# Nanobody mutations at the interface with a RovC-like domain

The target was the T6SS transcription factor RovC-like DNA binding domain-containing protein from Alphaproteobacteria.

Target sequence: MRTSAELDPDVADEAPTGDAITAYDEQHFVTYLRLLDAKAENADWKEVARIVLHRDPVAEELRSYRCWQSHLERAQWLSREGYKRLLEQAAANNA

Starting nanobody (VHH), numbered sequentially along the chain: EVQLLESGGGEVQPGGSLRLSCAASGFTVSDYYMSWYRQAPGKQREWVSVINKDGITHYAESVKGRFTISRDNAKNTLYLQMSSLRAEDTAVYYCTSLKTKSWRDPRLLHYWGQGTLVTVKP

Predicted structure:
């Protein structure tokens, strides 16, 4: 079961790195999908940081940019190599 | 109204081929992550393949090299070309679609078809 809080969680200042899928990644699956969608639509990163990442780019531009950049890079990695593992894990857990 | 209508299932001999189709209505398939799942009798549902919105494909290890996912955007249809079929591929195959409503709205739109049975004779 997914609630509104689970679909729009708060985020860390920077996304995980490395080649292993983490619990943080699993908790932020929808966040990553939203970032990829926004990138495909050429959305303004400041708007994305505010709405998707719950950051204030007016007050904290550099912190917000790093948050956006790191999470977008992670989402792109997951989309190419990690997404199938997240889907396999989700299917197994939902059985 | 959203619908996913699978077809193309049936009985096949080991080593045979089948092409599954999933006709979608109520949404555009290229806007979604489109996937195939399967469920064998008495087993948990398992992911088979996905085609991302940008056309990049991924496969479960058990089907890699034997199955090909594709879509026809003009027909709004998802396909699974299955070849070199084995007894362990026997299952009900489900077409699914997934996206957020928009990047501004975190709610998921996740739809499932009714499934189509593939039986590979021992």
């Amino acid at each position: 079961m997914r609630t509104s809080a689970e679909l729009d969680p708060d985020v860390a200042d920077e996304a995980p790195t490395g080649d292993a899928i983490t619990a943080y990644d699993e908790q932020h699956f929808v966040t990553y999908l939203r970032l990829l969608d926004a990138k495909a639509e050429n959305a303004d990163w400041k708007e994305v940081a505010r709405i998707v990442l719950h950051r204030d780019p007016v007050a904290e531009e550099l912190r917000s940019y790093r948050c956006w950049q790191s999470h977008l890079e992670r989402a792109q990695w997951l989309s190419r190599e990690g997404y199938k593992r997240l889907l396999e894990q989700a299917a197994a857990n939902n059985a | 109204e959203v619908q996913l209508l699978e077809s193309g299932g049936g009985e096949v001999q080991p080593g045979g081929s089948l092409r599954l189709s999933c006709a979608a209505s109520g949404f555009t398939v290229s806007d979604y992550y489109m996937s195939w799942y399967r469920q064998a009798p008495g087993k948990q549902r398992e992911w088979v393949s996905v085609i991302n919105k940008d056309g990049i494909t991924h496969y479960a290890e058990s089907v890699k090299g034997r199955f090909t996912i594709s879509r026809d955007n003009a027909k709004n249809t998802l396909y699974l070309q299955m070849s070199s079929l084995r007894a362990e591929d026997t299952a009900v195959y489900y077409c699914t679609s997934l996206k957020t409503k928009s990047w501004r709205d975190p709610r998921l739109l996740h739809y499932w078809g009714q499934g189509t049975l593939v039986t590979v004779k021992p």

All structures and changes in binding described here came from computation, and none was measured.

## CDR1, CDR2 and the middle of CDR3

For Y to I at position 33 in CDR1, together with V to L at position 50 in CDR2, the predicted outcome was essentially unchanged affinity. Binder Y33 had rested against target L33 and Y83, whereas isoleucine reached only Y83. Leucine preserved valine's contacts with target Y83 and L87. This hydrophobic patch seemed to tolerate some reshaping, but the starting design remained the template, the design on which variants were built.

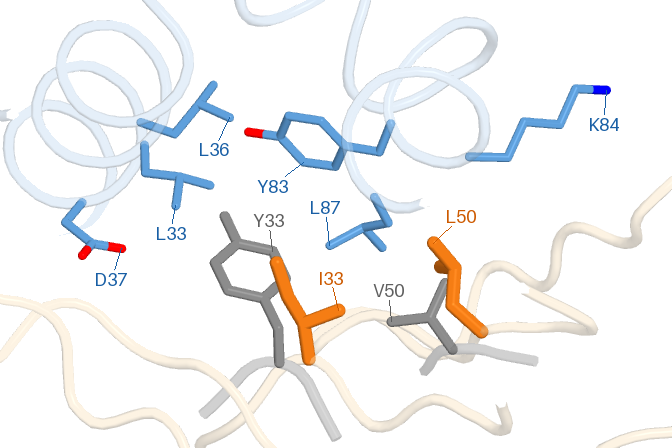
Y to I at position 33 and V to L at position 50 near target L33, Y83 and L87, with old side chains gray, new ones orange and target residues blue. In every panel, a dashed line is a polar contact in that particular model; the text counts only contacts that most of the models share.

A CDR3 variant with R to M at position 104 and P to M at position 106 was predicted to perform far worse than the template. Binder R104 had formed a salt bridge with target E47 and a backbone hydrogen bond to R34, while binder P106 lay against target L7, D8 and R34. The variant could not be placed reliably. Losing the charge or proline's rigidity may have unsettled the loop, but the two effects were not separated.

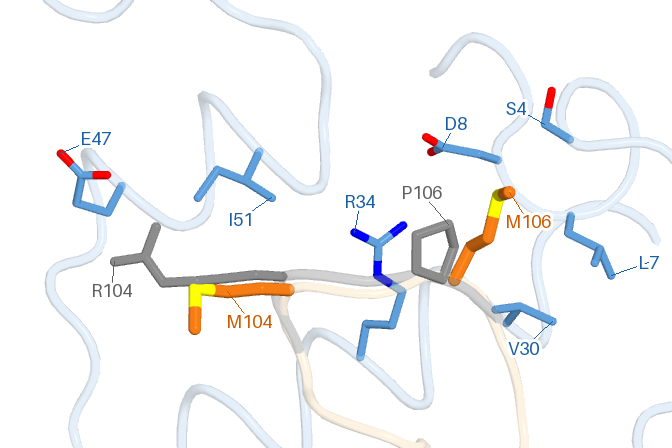
R to M at position 104 and P to M at position 106, with target L7, D8, R34 and E47.

With W to V at position 103 and L to I at position 108, both in CDR3, modelled engagement of the target waned sharply. The tryptophan had occupied a pocket lined by target R34, D37, A38, A43, E47, V48, I51 and V52, and the leucine had touched target V30. No dependable binding geometry emerged, plausibly because valine was too small to cover the same surface.

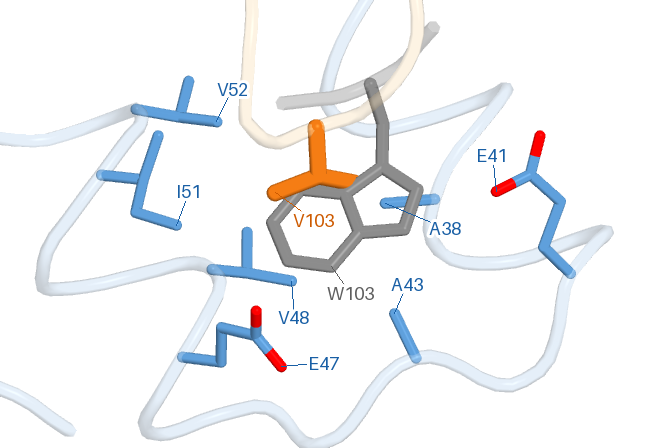
W to V at position 103, with target A38, A43, V48, I51 and V52.

For K to Y at position 53 in CDR2, the prediction was a loss of affinity. The lysine had made a salt bridge with target D37, which neutral tyrosine could not reproduce, and the variant's placement was uncertain. As the only mutation, it suggested that this charge pair mattered.

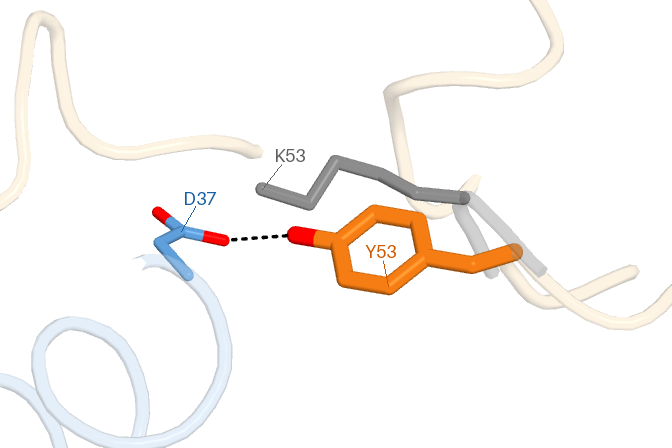
K to Y at position 53, with target D37.

Against the target, the variant combining K to H at position 53 with W to Y at position 103 performed worse than the template in the model. It had no well-defined bound arrangement. Histidine, short and mostly neutral, was probably a poor partner for target D37, and tyrosine offered the pocket a smaller, more polar ring. Either could have caused the decline.

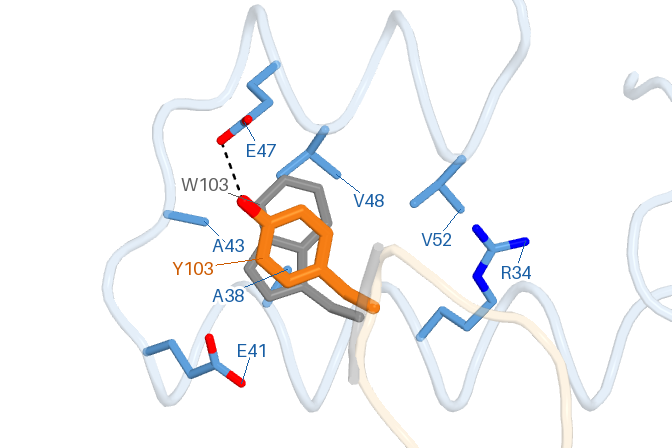
W to Y at position 103, with target R34, A38, E47 and V52.

## The CDR2 edge and the length of CDR3

After L to N at position 98, early in CDR3, predicted engagement weakened. The leucine had no consistent target contact and the variant's position was unresolved, so contacts did not explain the result. A polar amide may have been ill suited to the hydrophobic surroundings near target F29 and L33.

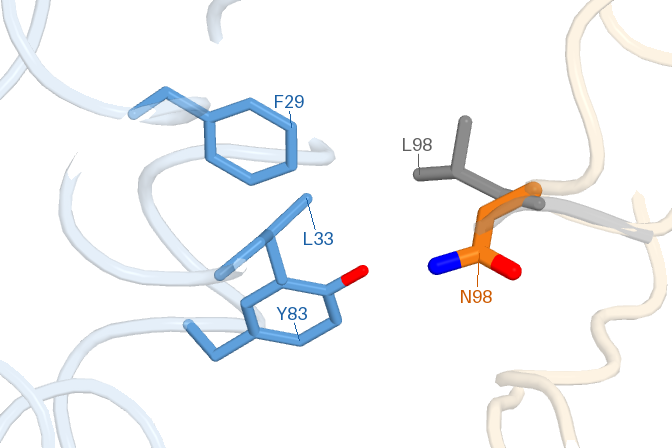
L to N at position 98, overlaid on the template's pose, with target F29, L33 and Y83.

For N to Q at position 52 in CDR2, the computed outcome was little change in affinity. Asparagine had hydrogen-bonded to both the backbone and side chain of target S79. The longer glutamine only grazed S79 and Y83, and binder Y33 lost its contact with target Y83. Those interactions appeared dispensable in this setting, and the mutation was not kept.

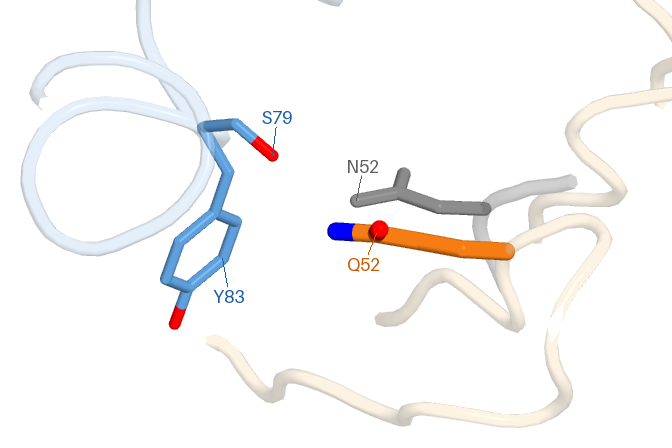
N to Q at position 52, with target S79 and Y83.

The variant with Y to F at position 59 in CDR2 and R to E at position 107 in CDR3 was predicted to perform on par with the template, which it did not replace. The original residues had merely brushed target K84 and L7, respectively, and neither replacement made a lasting contact. Even a charge reversal seemed tolerable at this margin.

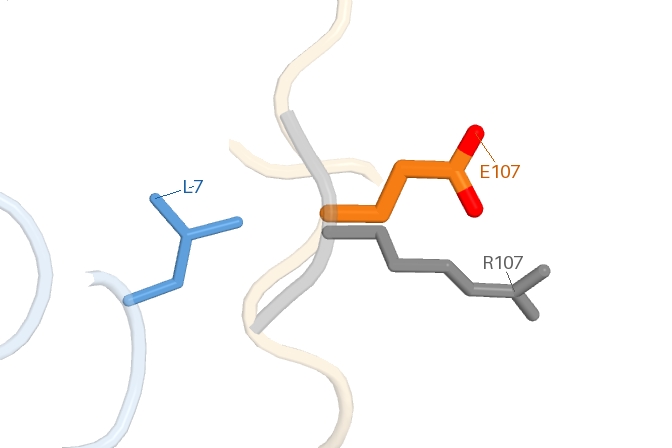
R to E at position 107, with target L7.

When W to V at position 103 was paired with L to W at position 108, modelled engagement fell steeply. No trustworthy complex was obtained. Valine again removed the ring from the pocket around target A38 and V48, and a tryptophan at the position that had faced target V30 evidently did not compensate.

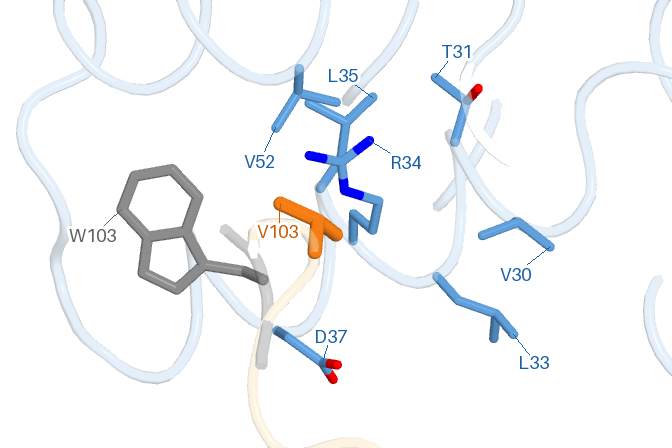
W to V at position 103, overlaid on the template's pose, with target L33, R34, D37 and V52.

For T to R at position 100 and R to S at position 107, both in CDR3, the expected result was lower affinity. Arginine replaced threonine's hydrogen bond to target D37 with a salt bridge and lay against target L33 as well as R34. Position 107 still only skimmed target L7. However, binder H58 lost its hydrogen bond to the target S79 backbone and its packing against R80, so the local gain may have come at CDR2's expense.

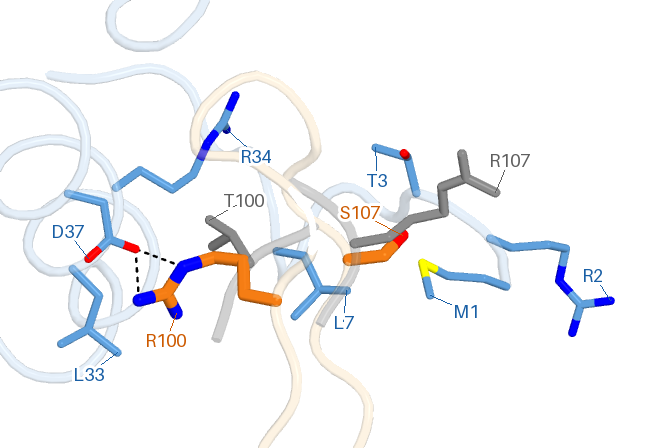
T to R at position 100 and R to S at position 107, with target L7, L33, R34 and D37.

With W to T at position 103 and L to K at position 108, the nanobody was predicted to fare far worse than the template. Its location on the target was unclear. Small, polar threonine was unlikely to fill the tryptophan's pocket, and lysine brought a charge to where leucine had met the nonpolar target V30.

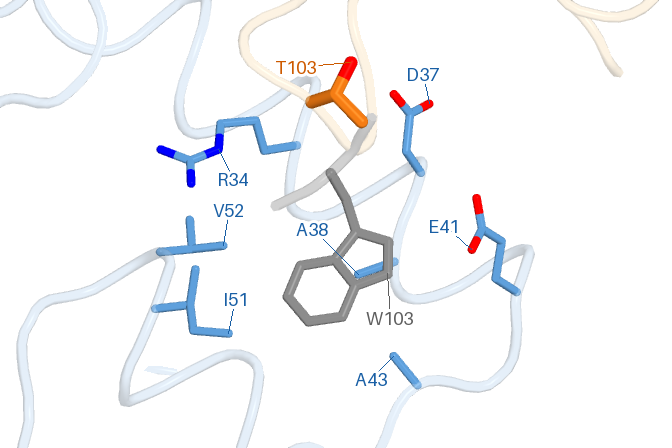
W to T at position 103, overlaid on the template's pose, with target R34, A38, I51 and V52.

Computed engagement by the variant carrying R to W at position 104 and L to F at position 108 dropped greatly. Bulky rings replaced the arginine beside target E47 and I51 and the leucine beside target V30. Crowding or the missing salt bridge might have been responsible, but without a reliable structure the cause stayed open.

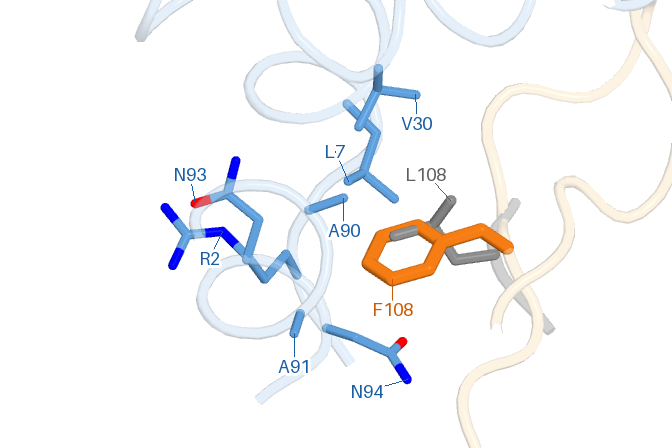
L to F at position 108, with target L7, V30, A90 and N94.

## Around target L33 and D37

For Y to N at position 33 and K to R at position 53, the predicted outcome was a loss of affinity. The model settled on no convincing arrangement. Asparagine removed the hydrophobic surface that had met target L33 and Y83. Arginine retained a positive charge for target D37, though with a different reach and shape, so neither mutation could be blamed alone.

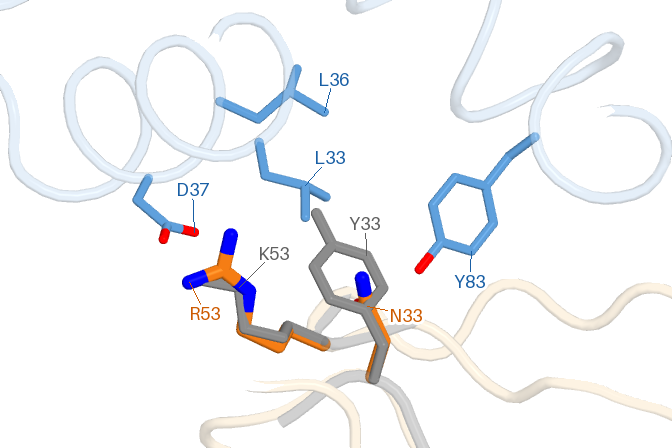
Y to N at position 33 and K to R at position 53, overlaid on the template's pose, with target L33, D37 and Y83.

Against the target, the variant with T to V at position 100 was predicted to perform better than the template. Threonine had touched target R34 and hydrogen-bonded to D37, whereas the similarly sized valine settled against target L33. Binder W103 gained a hydrogen bond to target E41, and binder R104 lost its backbone bond to target R34. A compact nonpolar group apparently suited this helix face better than a hydroxyl. This variant became the template.

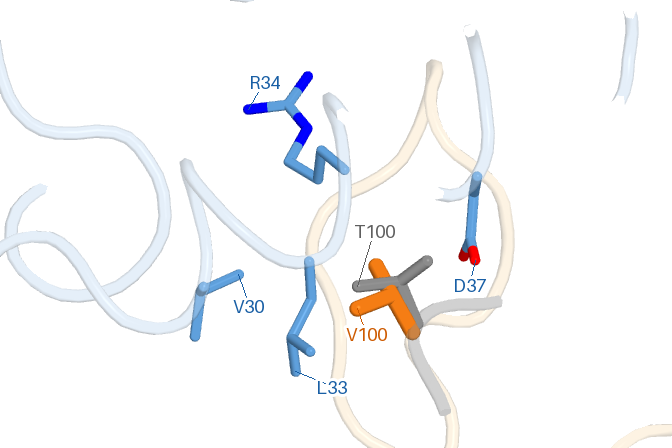
T to V at position 100, with target V30, L33, R34 and D37.

With Y to W at position 33 and K to D at position 53, modelled engagement waned. Tryptophan kept the contacts with target L33 and Y83 and added L87, while binder W103 and P106 gained contacts with target D37 and D8, respectively. Aspartate, however, lost lysine's salt bridge to target D37 and found no stable partner. That loss probably outweighed the extra packing, in line with the earlier single mutation at position 53.

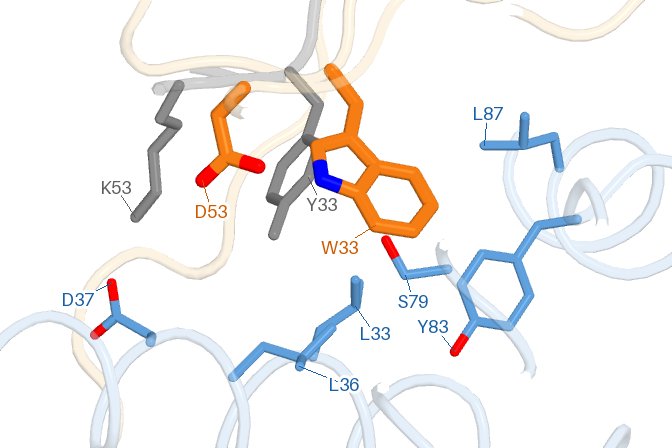
Y to W at position 33 and K to D at position 53, with target L33, D37, Y83 and L87.

## The target's C-terminal region and the binder loops

For N to Q at position 52, combined with H to F at position 110 late in CDR3, the predicted outcome was a gain of affinity. In this template binder N52 only grazed target S79 and Y83, and glutamine reached far enough to hydrogen-bond to the backbone and side chain of S79. Phenylalanine leaned on target N94, where histidine had made no steady contact. Binder W103 lost its bond to target E41. Both mutations were carried forward, with the credit unresolved because glutamine had been tried alone only on the earlier template.

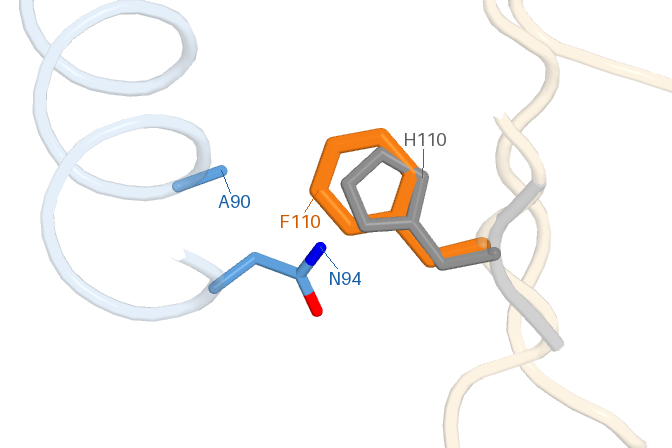
H to F at position 110, with target A90 and N94.

The variant with H to L at position 58 in CDR2 and D to R at position 105 in CDR3 did worse than the template in the prediction. Histidine had hydrogen-bonded to the target S79 backbone and rested on R80, while leucine made only glancing contacts. Position 105 stayed at the fringe of target R34. CDR3 gained some contacts, but hydrogen bonds from binder Y37 to target L87 and binder Q52 to the target S79 side chain disappeared, as did the contact of binder L108 with target L7. The histidine may have helped seat this side of the nanobody.

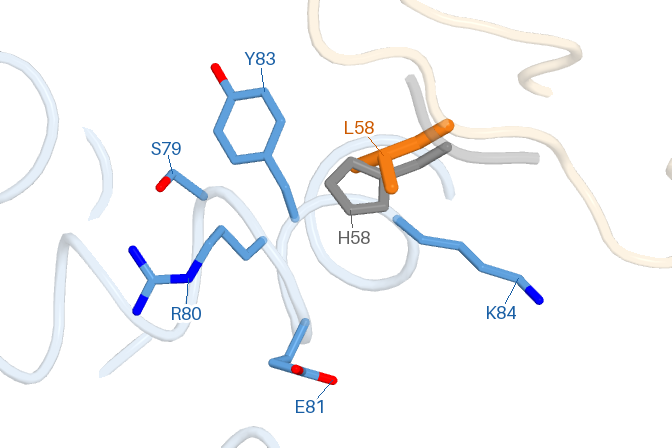
H to L at position 58, with target S79, R80, Y83 and K84.

After L to F at position 98 and K to R at position 99, both in CDR3, predicted engagement intensified. Leucine by now touched target F29, and the larger ring extended that contact to target L33 and L87. Arginine just reached target D37, whereas lysine had lacked a regular partner. Binder H58 also gained packing and a backbone hydrogen bond at target G82, and framework W112 met target A91. Hydrophobic bridging of the target's helices was a plausible cause, although the mutations were not separated. Both entered the template.

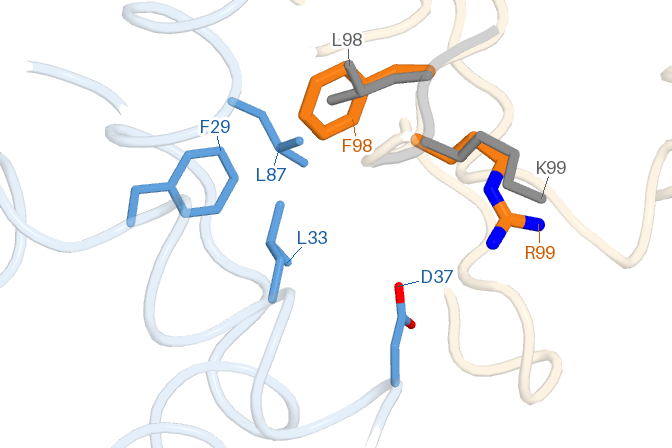
L to F at position 98 and K to R at position 99, with target F29, L33, D37 and L87.

For R to F at position 104 in CDR3, computed affinity stayed about the same, and the template was retained. Here the arginine no longer paired with target E47, but lay against I51 and near the like-charged R50. Phenylalanine only brushed target R34 and I51. Binder Y33 regained target Y83, while binder H58 lost target G82. Relief of repulsion may have balanced the lost contacts.

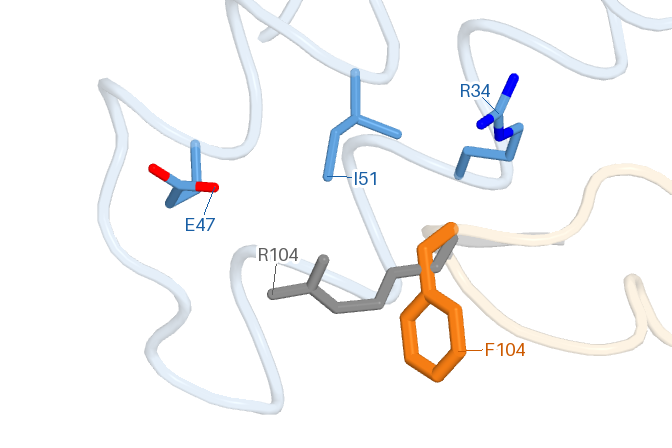
R to F at position 104, with target R34, E47 and I51.

## The whole interface

The best design carried N to Q at position 52, L to F at position 98, K to R at position 99, T to V at position 100 and H to F at position 110. It was predicted to bind far better than the starting nanobody, with a confidently modelled interface.

Final sequence: EVQLLESGGGEVQPGGSLRLSCAASGFTVSDYYMSWYRQAPGKQREWVSVIQKDGITHYAESVKGRFTISRDNAKNTLYLQMSSLRAEDTAVYYCTSFRVKSWRDPRLLFYWGQGTLVTVKP

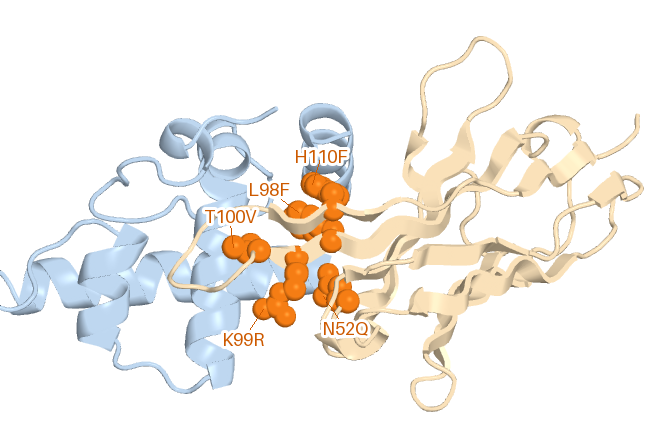
The final complex, with the target pale blue, the binder pale orange and side chains that differ from the start as orange spheres.

The predictions favored tryptophan at binder position 103, in the pocket around target A38, V48, I51 and V52, and lysine at position 53 opposite target D37. They also favored a hydrophobic CDR3 surface: compact V100 against target V30 and L33, aromatic F98 across target F29, L33 and L87, and aromatic F110 along target A90, A91 and N94. Of these substitutions, only the valine was tested alone.

In the preferred design, polar binder residues Q52 and H58 supplied hydrogen bonds around target S79 and G82. Binder P106 and L108 covered target L7, V30 and R34, while binder Y33, Y37, W47, V50 and W112 provided supporting aromatic and aliphatic packing.

The predictions disfavored variants that shrank binder W103, replaced K53 or made position 98 polar. Paired mutations also gave reason for caution with asparagine at position 33, leucine at 58, arginine at 100 and replacements at 106 or 108. Position 104 tolerated phenylalanine in the final template, although earlier pairs that altered it fared badly. An added contact or salt bridge did not ensure better predicted binding, particularly when the polar contacts of CDR2 were lost along the way.